Nanobody variants against a histidinol-phosphatase

The nanobody covers a patch of loops and helices on a histidinol-phosphatase from Eubacteriales, where charged side chains lie among aliphatic and aromatic ones. All structures and outcomes here are computed, and none is measured. Numbering runs sequentially along each chain, without an antibody scheme.

Target sequence: MKNYHTHTYRCKHAVGTVEDYVQAAIENDVQVLGMSDHTPFPNDSHWLKVRMAYEELEAYCKEIDEAKEKYKEIKILKGFECEYLKEYHEFYKEVLLGQHEADYLILAGHQIFGTSPWNLRGEVKSLKEELRLYADYLVKGMETGLFTFVAHPDVFGTFYLNWDEEALAASKYIIEAAKAYHMPLEVNGYGLRKPEITTEQGVRRMYPLHGFWELAGHYDIEVLANSDAHKPSDIISNIEEGYKIASTYGLHKKFEIIR

Starting binder: QVQLQESGGGLVQPGGSLRLSCIASGRTSSIFIMGWFRQVPGKERTFVSGIVWDDGDTYYVNSVKGRFTISRDRAKNTVYLQMNSLKPEDTAVYYCAAIDLDGNTRYWGQGTQVTVSS

Predicted structure:
């Protein structure tokens, strides 16, 4: 059992310390655990409500390094879940991957009205435009070479309600880029713990999104399933289910971080 | 989970005003942002305005700046949209929306009709 997507109390919407997650992972026979809370930003206070403060970065990294020394029975990796903003490119490269020796970075996209990484000024008028910008944002992030995998690439299922030609086009753009850049895509376990949504086309999961993964099954891409744990008791939640879902769509190339 | 219920829609003459309300219920401590979208029949749903729940920062689409004001009452778990100088182009179903602290989940209300007509 391996899990590369976890959070701690430091992100202000999860509970538990690094040590709590490591102990839960040992109790659940996890072989490789990645600690990958949201990266802090040096100068963006809007995100501070949902991630650690910049001054916590060193303490967080030290906690992981100490856990690596203390708990020899498990492989512990240091990672971060990141929004890609061009102004933070050097921070990711030089500080996270360089100075703090992060083992991997996760590319993600989180939404806020008018301040999302793909919509910083509120100029997007429609959900179709938001989806196109989201897809372009992910592809540009993949292109950088900074990220080891893309978290919940289909998370647009939470805001793009009805599957249509635009959802197909955006999914194809993301998936083709993932193939071209050899970028693994995550089947996310947290989405499986969220309520279903009602749309004009029926009741469905927010994500994993059927149309996205059905399309992905026609491409020879790598996938992984993670719990995206926000509490230690969820350390392995829905990982096996995530791999079963991937297999149902014909996605059998399992990605693993080898360190 | 969060449930959203809009109210305050109706018929108004051009140049008039309306105030929309949206009450959040359920796990409201998980709300990060609330806001408004609108939809004209046969067209896609479009962004109108949003407010960051804790600090009160606001965002507006250009076509409503100076005419619409978003605000919130945290004690009542309510977001408001004050719509002034209304135009026939503002006629739509207005949907309340909220973004969860996880930055992934978006919640929607069922909508309230606004009609600007002589």
């Amino acid at each position: 059992m391996k899990n590369y997507h976890t959070h701690t109390y430091r992100c202000k919407h999860a509970v538990g310390t690094v040590e709590d997650y490591v102990q839960a992972a040992i109790e659940n026979d996890v072989q490789v655990l990645g600690m990958s809370d949201h990266t802090p930003f040096p100068n963006d206070s809007h995100w501070l409500k949902v991630r650690m403060a910049y001054e916590e970065l060193e303490a967080y990294c030290k906690e992981i390094d100490e856990a690596k020394e203390k708990y020899k029975e498990i492989k512990i990796l240091k990672g971060f879940e990141c929004e890609y903003l061009k102004e933070y490119h050097e921070f990711y490269k030089e500080v996270l991957l360089g100075q703090h020796e992060a083992d991997y970075l996760i590319l993600a996209g989180h939404q806020i009205f008018g301040t999302s990484p793909w919509n910083l000024r509120g100029e997007v008028k429609s959900l179709k435009e938001e989806l196109r910008l989201y897809a372009d944002y992910l592809v540009k992030g993949m292109e950088t070479g900074l990220f080891t995998f893309v978290a919940h690439p289909d998370v647009f299922g939470t805001f793009y309600l009805n599957w249509d030609e635009e959802a197909l086009a955006a999914s194809k753009y993301i998936i083709e880029a993932a193939k071209a850049y050899h970028m693994p895509l995550e089947v996310n376990g947290y989405g499986l713990r969220k309520p279903e949504i009602t749309t004009e086309q029926g009741v469905r999961r927010m994500y994993p999104l059927h149309g996205f993964w059905e399309l992905a099954g026609h491409y020879d891409i790598e996938v992984l399933a993670n719990s995206d744990a926000h509490k230690p008791s969820d350390i392995i939640s829905n990982i096996e289910e995530g791999y079963k879902i991937a297999s149902t769509y014909g996605l059998h190339k399992k990605f693993e971080i080898i360190r | 989970q969060v449930q959203l219920q809009e109210s305050g829609g109706g018929l108004v003459q051009p140049g008039g005003s309306l105030r929309l309300s949206c009450i959040a219920s359920g796990r409201t401590s998980s709300i990060f942002i609330m806001g408004w979208f609108r939809q004209v029949p046969g067209k896609e749903r479009t962004f109108v305005s949003g407010i960051v729940w804790d600090d009160g920062d606001t965002y507006y689409v250009n076509s409503v700046k100076g005419r619409f004001t978003i605000s919130r009452d945290r004690a009542k778990n309510t977001v408001y949209l004050q719509m002034n100088s209304l135009k026939p182009e503002d006629t739509a179903v207005y949907y309340c929306a909220a973004i969860d602290l996880d930055g992934n989940t978006r919640y929607w209300g069922q909508g309230t009709q606004v009609t600007v007509s002589s």

The first variant, Phe32Thr+Gly35Thr, is predicted to reduce binding greatly. In the starting binder's CDR1, Phe32 rests against target Lys49, Val50 and Ile112, while Gly35 grazes target Phe113. Losing the ring or crowding the glycine site could be responsible, but the variant has no reliable pose to distinguish them.

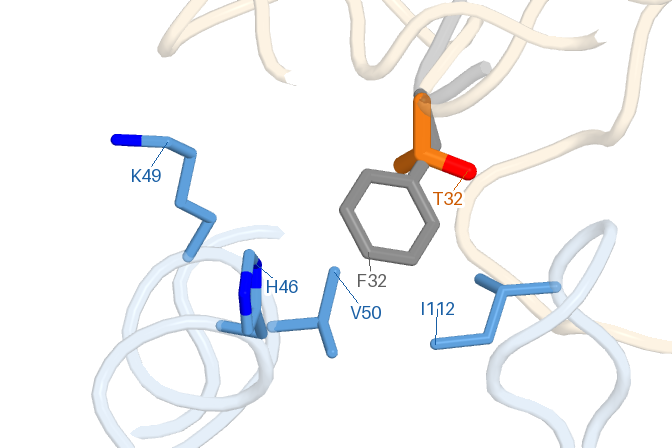
Phe32Thr overlaid on the earlier pose, with the old side chain gray, the new one orange, and target Lys49, Val50 and Ile112 blue. Here and below, any dashes link polar atoms that lie close in one sampled model; only those that persist from model to model count as bonds in the text.

With Asp57Thr+Gly103Leu+Asn104Val in place, the binder roughly matches the start in predicted binding. In CDR3, Leu103 keeps the backbone hydrogen bond to target Gln111 and adds packing against Val50, His110 and Ile112. Val104 also keeps its backbone bonds, trading target His152 for Tyr207, and position 57 makes no lasting contact either way. Binder Asp102 loses target Tyr190, perhaps offsetting the gains. The changes are not kept.

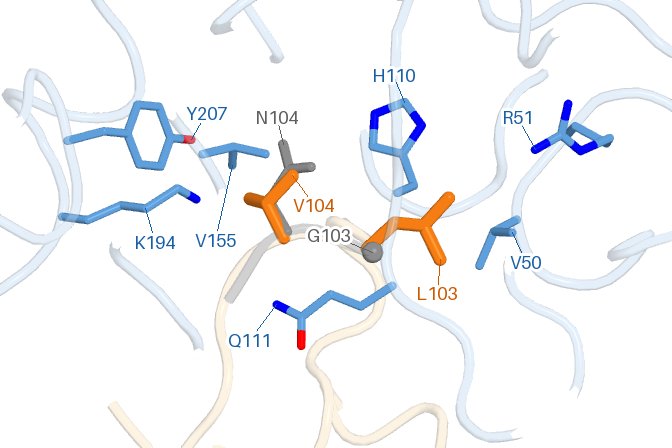
Gly103Leu and Asn104Val with target Val50, His110, Gln111 and Tyr207.

The Phe32Trp+Leu101Ile+Gly103Pro variant is predicted to associate far less readily than the start. Trp32 exchanges target Lys49 for Phe113, and Ile101 keeps target His13 but loses Val50. Pro103 touches target Ile112 but loses the backbone bond to Gln111, plausibly because proline has no amide hydrogen.

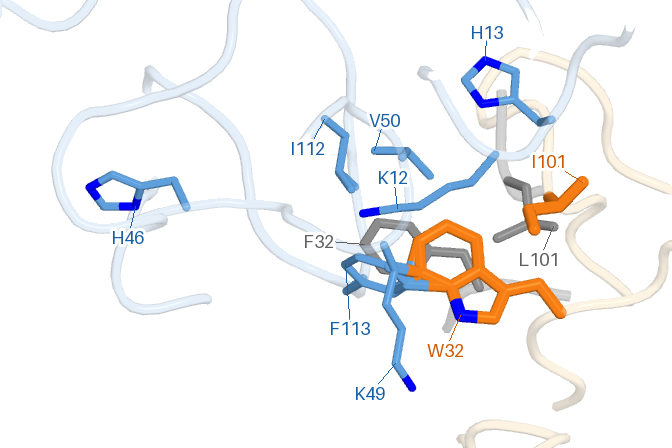
Phe32Trp and Leu101Ile with target His13, Lys49, Val50 and Phe113.

With Phe32Ser+Asp102Tyr, the binder is expected to rank far below the start. No dependable pose emerges. Serine probably cannot replace the packing of the Phe32 ring, and neutral tyrosine cannot reproduce the salt bridge from Asp102 to target Lys194.

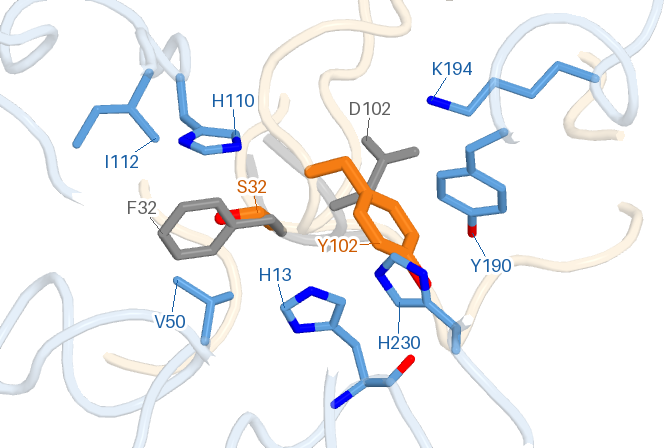
Phe32Ser and Asp102Tyr overlaid on the earlier pose, near target Val50, Ile112, Tyr190 and Lys194.

The Asp55Ala+Arg106Lys form is predicted to grip the target much less tightly. Asp55 only brushes target Lys49, whereas Arg106 hydrogen-bonds to target Gln111, pairs with Glu130 and lies against Phe113 and Phe159. Lysine keeps the charge without arginine's flat, multiply bonding head, a plausible cause, although the variant's placement is uncertain.

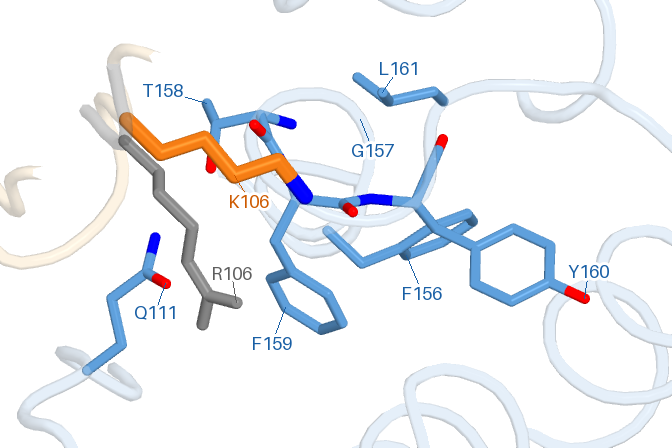
Arg106Lys overlaid on the earlier pose, near target Gln111 and Phe159.

For Ala97Leu+Ile99Tyr, the prediction is a large loss of binding. Both original residues contact target Phe113, and Ile99 also meets Gln111 and Ile112. The larger replacements may overfill this space, but no trustworthy pose is available to confirm it.

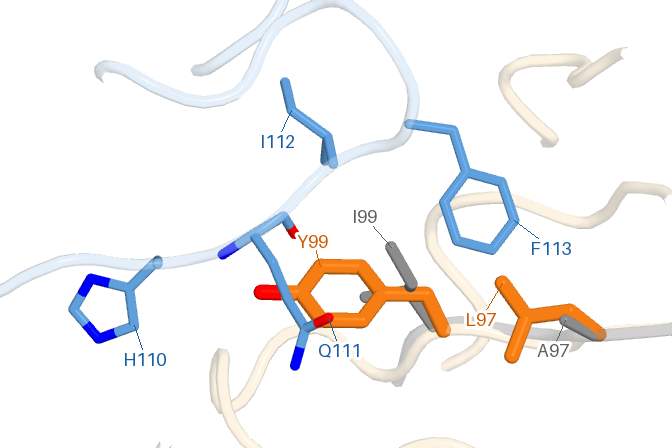
Ala97Leu and Ile99Tyr overlaid on the earlier pose, near target Gln111, Ile112 and Phe113.

With Ile33Leu+Val52Asp+Tyr59Asn in place, the binder is predicted to outperform the start. Position 33 moves from target Ile112 and Phe113 to Trp118. In CDR2, Asp52 forms a salt bridge with target Lys49, where valine had no stable partner. Asn59 gives up the tyrosine's contacts with target Gly114 and Thr115, bonding instead to the Trp118 backbone and touching Arg121.

Framework Phe37 and Phe47 also leave target Phe113, which suggests that this target segment rearranges to present Trp118. No single change can be credited, and all three carry forward in the best design so far.

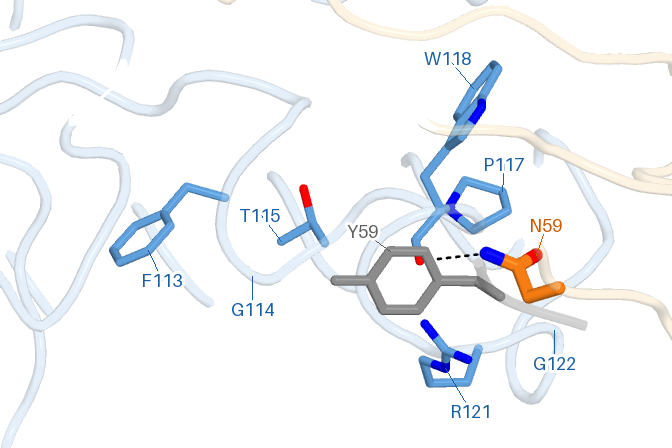
Tyr59Asn with target Gly114, Thr115, Trp118 and Arg121.

The Asp57Phe+Ile99Gly+Gly103Glu variant is modelled as associating less readily than the best design so far. Phe57 gains packing against target Leu120 and Arg121, but Gly99 gives up most of the isoleucine's contact with target Ile112 and Trp118. Glu103 reaches target Tyr190, loses the Gln111 backbone bond and sits near Asp228, which probably repels it. The whole binder also shifts.

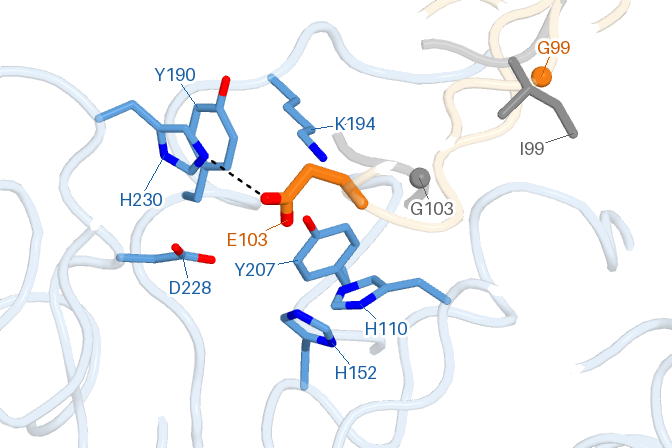
Ile99Gly and Gly103Glu with target His110, Tyr190 and Asp228.

With Asp57Tyr+Gly103Arg, predicted binding ranks below that of the best design so far. Tyr57 lies against target Leu120 and Arg121. Arg103 meets target Val50 and His110 and pairs with Glu83, but it approaches the like-charged Arg51 and loses the Gln111 backbone bond. Those costs may outweigh the new salt bridge.

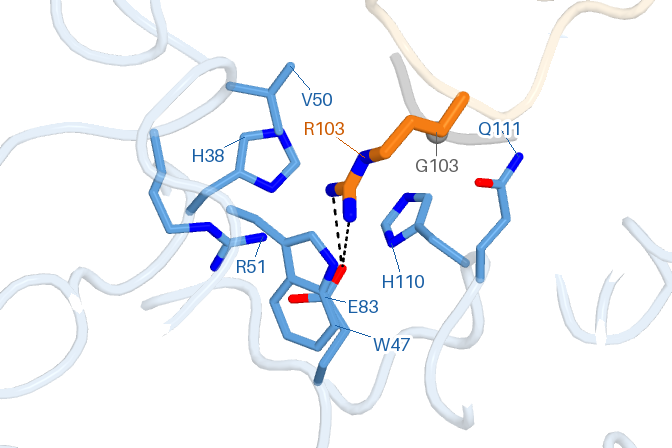
Gly103Arg with target Val50, Arg51, Glu83 and His110.

The Met34Phe+Gly50Met form is expected to hold the target less tightly. The backbone of binder Met34 hydrogen-bonds to target Trp118, whereas Phe34 makes no persistent contact. Position 50 merely swaps a glancing contact with target Trp118 for one with Leu120, so little appears to compensate for the lost bond.

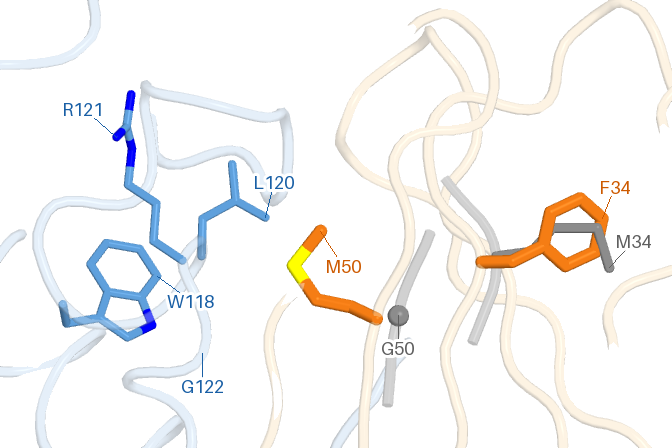
Met34Phe and Gly50Met with target Trp118 and Leu120.

Phe32Tyr+Gly103Leu+Asn104Val is predicted to reduce binding. Tyr32 retains target Lys49 and Ile112. Leu103 again adds packing but now lacks the backbone bond to target Gln111, and Val104 replaces a hydrogen bond to target His110 with nonpolar contact. These two CDR3 changes appeared earlier in a neutral variant, but both the parent and the accompanying change differ, so Tyr32 cannot be singled out.

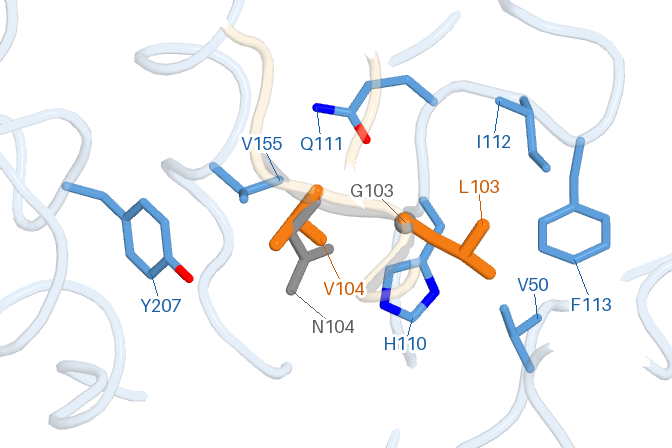
Gly103Leu and Asn104Val with target His110, Gln111, Ile112 and Val155.

With Ile51Leu+Asn59Met in place, the binder surpasses the best design so far in computed binding. Met59 gives up the hydrogen bond to the target Trp118 backbone and lies against both Trp118 and Arg121. Its flexible, nonpolar chain plausibly suits the indole ring and the arginine's aliphatic stem. Position 51 only skims Trp118 before and after, though an indirect contribution remains possible. Both changes carry forward.

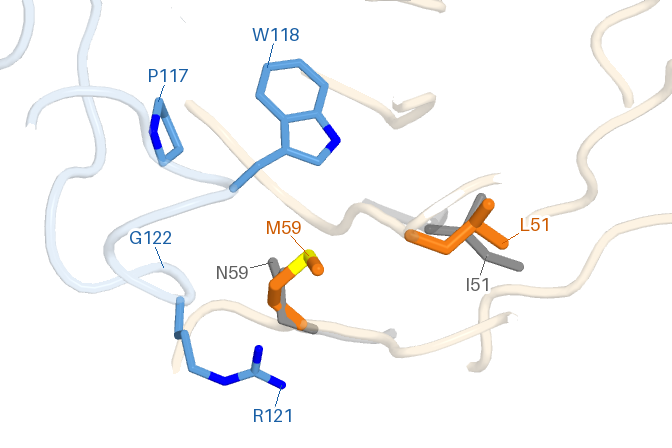
Ile51Leu and Asn59Met with target Trp118 and Arg121.

The Leu51Pro+Thr105Ile variant is predicted to associate far less readily than the best design so far, and it cannot be placed reliably. Thr105 hydrogen-bonds to target Lys194 and touches Met206, and isoleucine lacks its hydroxyl. Proline may also distort the binder strand leading into the CDR2 loop.

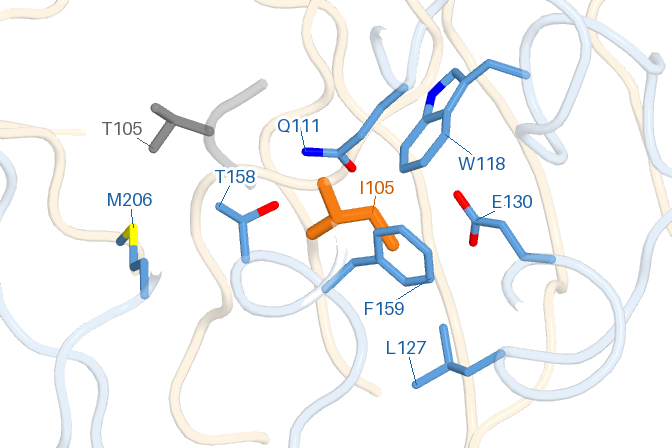
Thr105Ile overlaid on the earlier pose, near target Thr158, Phe159 and Met206.

With Met59Tyr+Ile99Thr, the binder is expected to rank far below the best design so far. Tyr59 makes no lasting contact, and the smaller, polar Thr99 leaves target Ile112 and Trp118 for Gln111. Binder Leu33 also loses Ile112, and Met34 loses its bond to Trp118, suggesting that the surrounding hydrophobic cluster loosens.

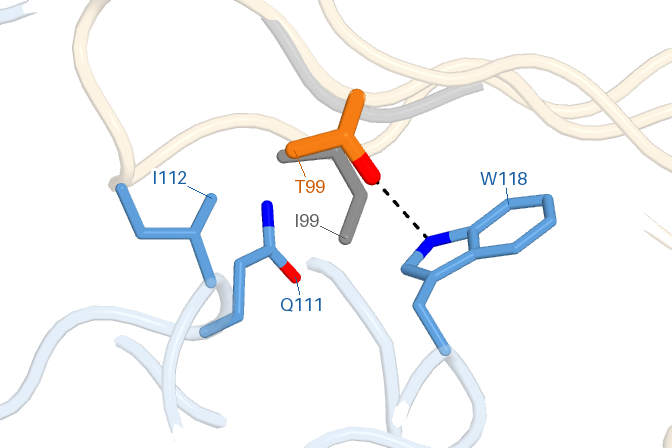
Ile99Thr with target Gln111, Ile112 and Trp118.

The Gly35Leu+Asp102His form is predicted to grip much less tightly. Leucine adds bulk where glycine lies next to target Trp118, and histidine removes the negative charge that pairs with target Lys194. Without a credible pose, both explanations remain inferences.

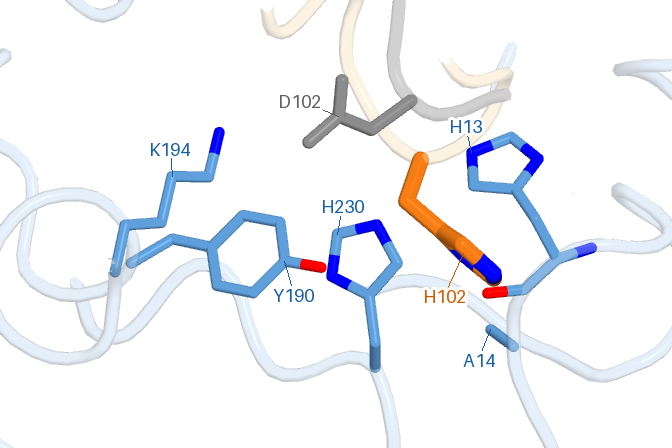
Asp102His overlaid on the earlier pose, near target Tyr190 and Lys194.

The best design overall carries Ile33Leu+Ile51Leu+Val52Asp+Tyr59Met relative to the start. Its predicted binding is far better, and its interface is modelled with confidence.

Final binder: QVQLQESGGGLVQPGGSLRLSCIASGRTSSIFLMGWFRQVPGKERTFVSGLDWDDGDTMYVNSVKGRFTISRDRAKNTVYLQMNSLKPEDTAVYYCAAIDLDGNTRYWGQGTQVTVSS

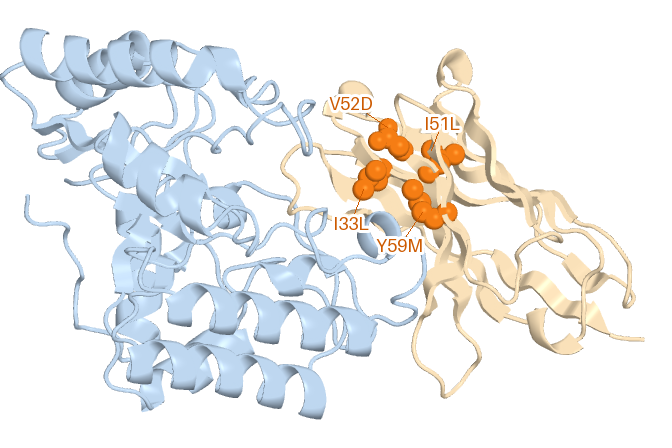
The final complex, with the target pale blue, the binder pale orange and side chains that differ from the start as orange spheres.

The predictions favor a binder that surrounds target Trp118 and Ile112 with nonpolar side chains, here Phe32, Leu33, Phe37, Phe47, Met59, Ala97 and Ile99, while keeping the Met34 backbone bond. They also favor complementary charges around that patch: binder Asp52 and Asp55 with target Lys49, Asp57 with Arg121, Asp102 with Lys194, and Arg106 with Glu130. Binder Gly103, Asn104 and Thr105 supply hydrogen bonds, and framework residues 44 to 47, never varied, run along target residues 125 to 128.

The predictions disfavor variants with small polar residues at binder position 32, added bulk at 34, 35, 50 or 97, charge at 103, proline at 51 or 103, or replacements for Ile99, Asp102, Thr105 or Arg106. Each of these was tested only in combination, so its individual cost is uncertain. New side-chain contacts bring no predicted gain in any variant that loses the backbone bond between binder position 103 and target Gln111.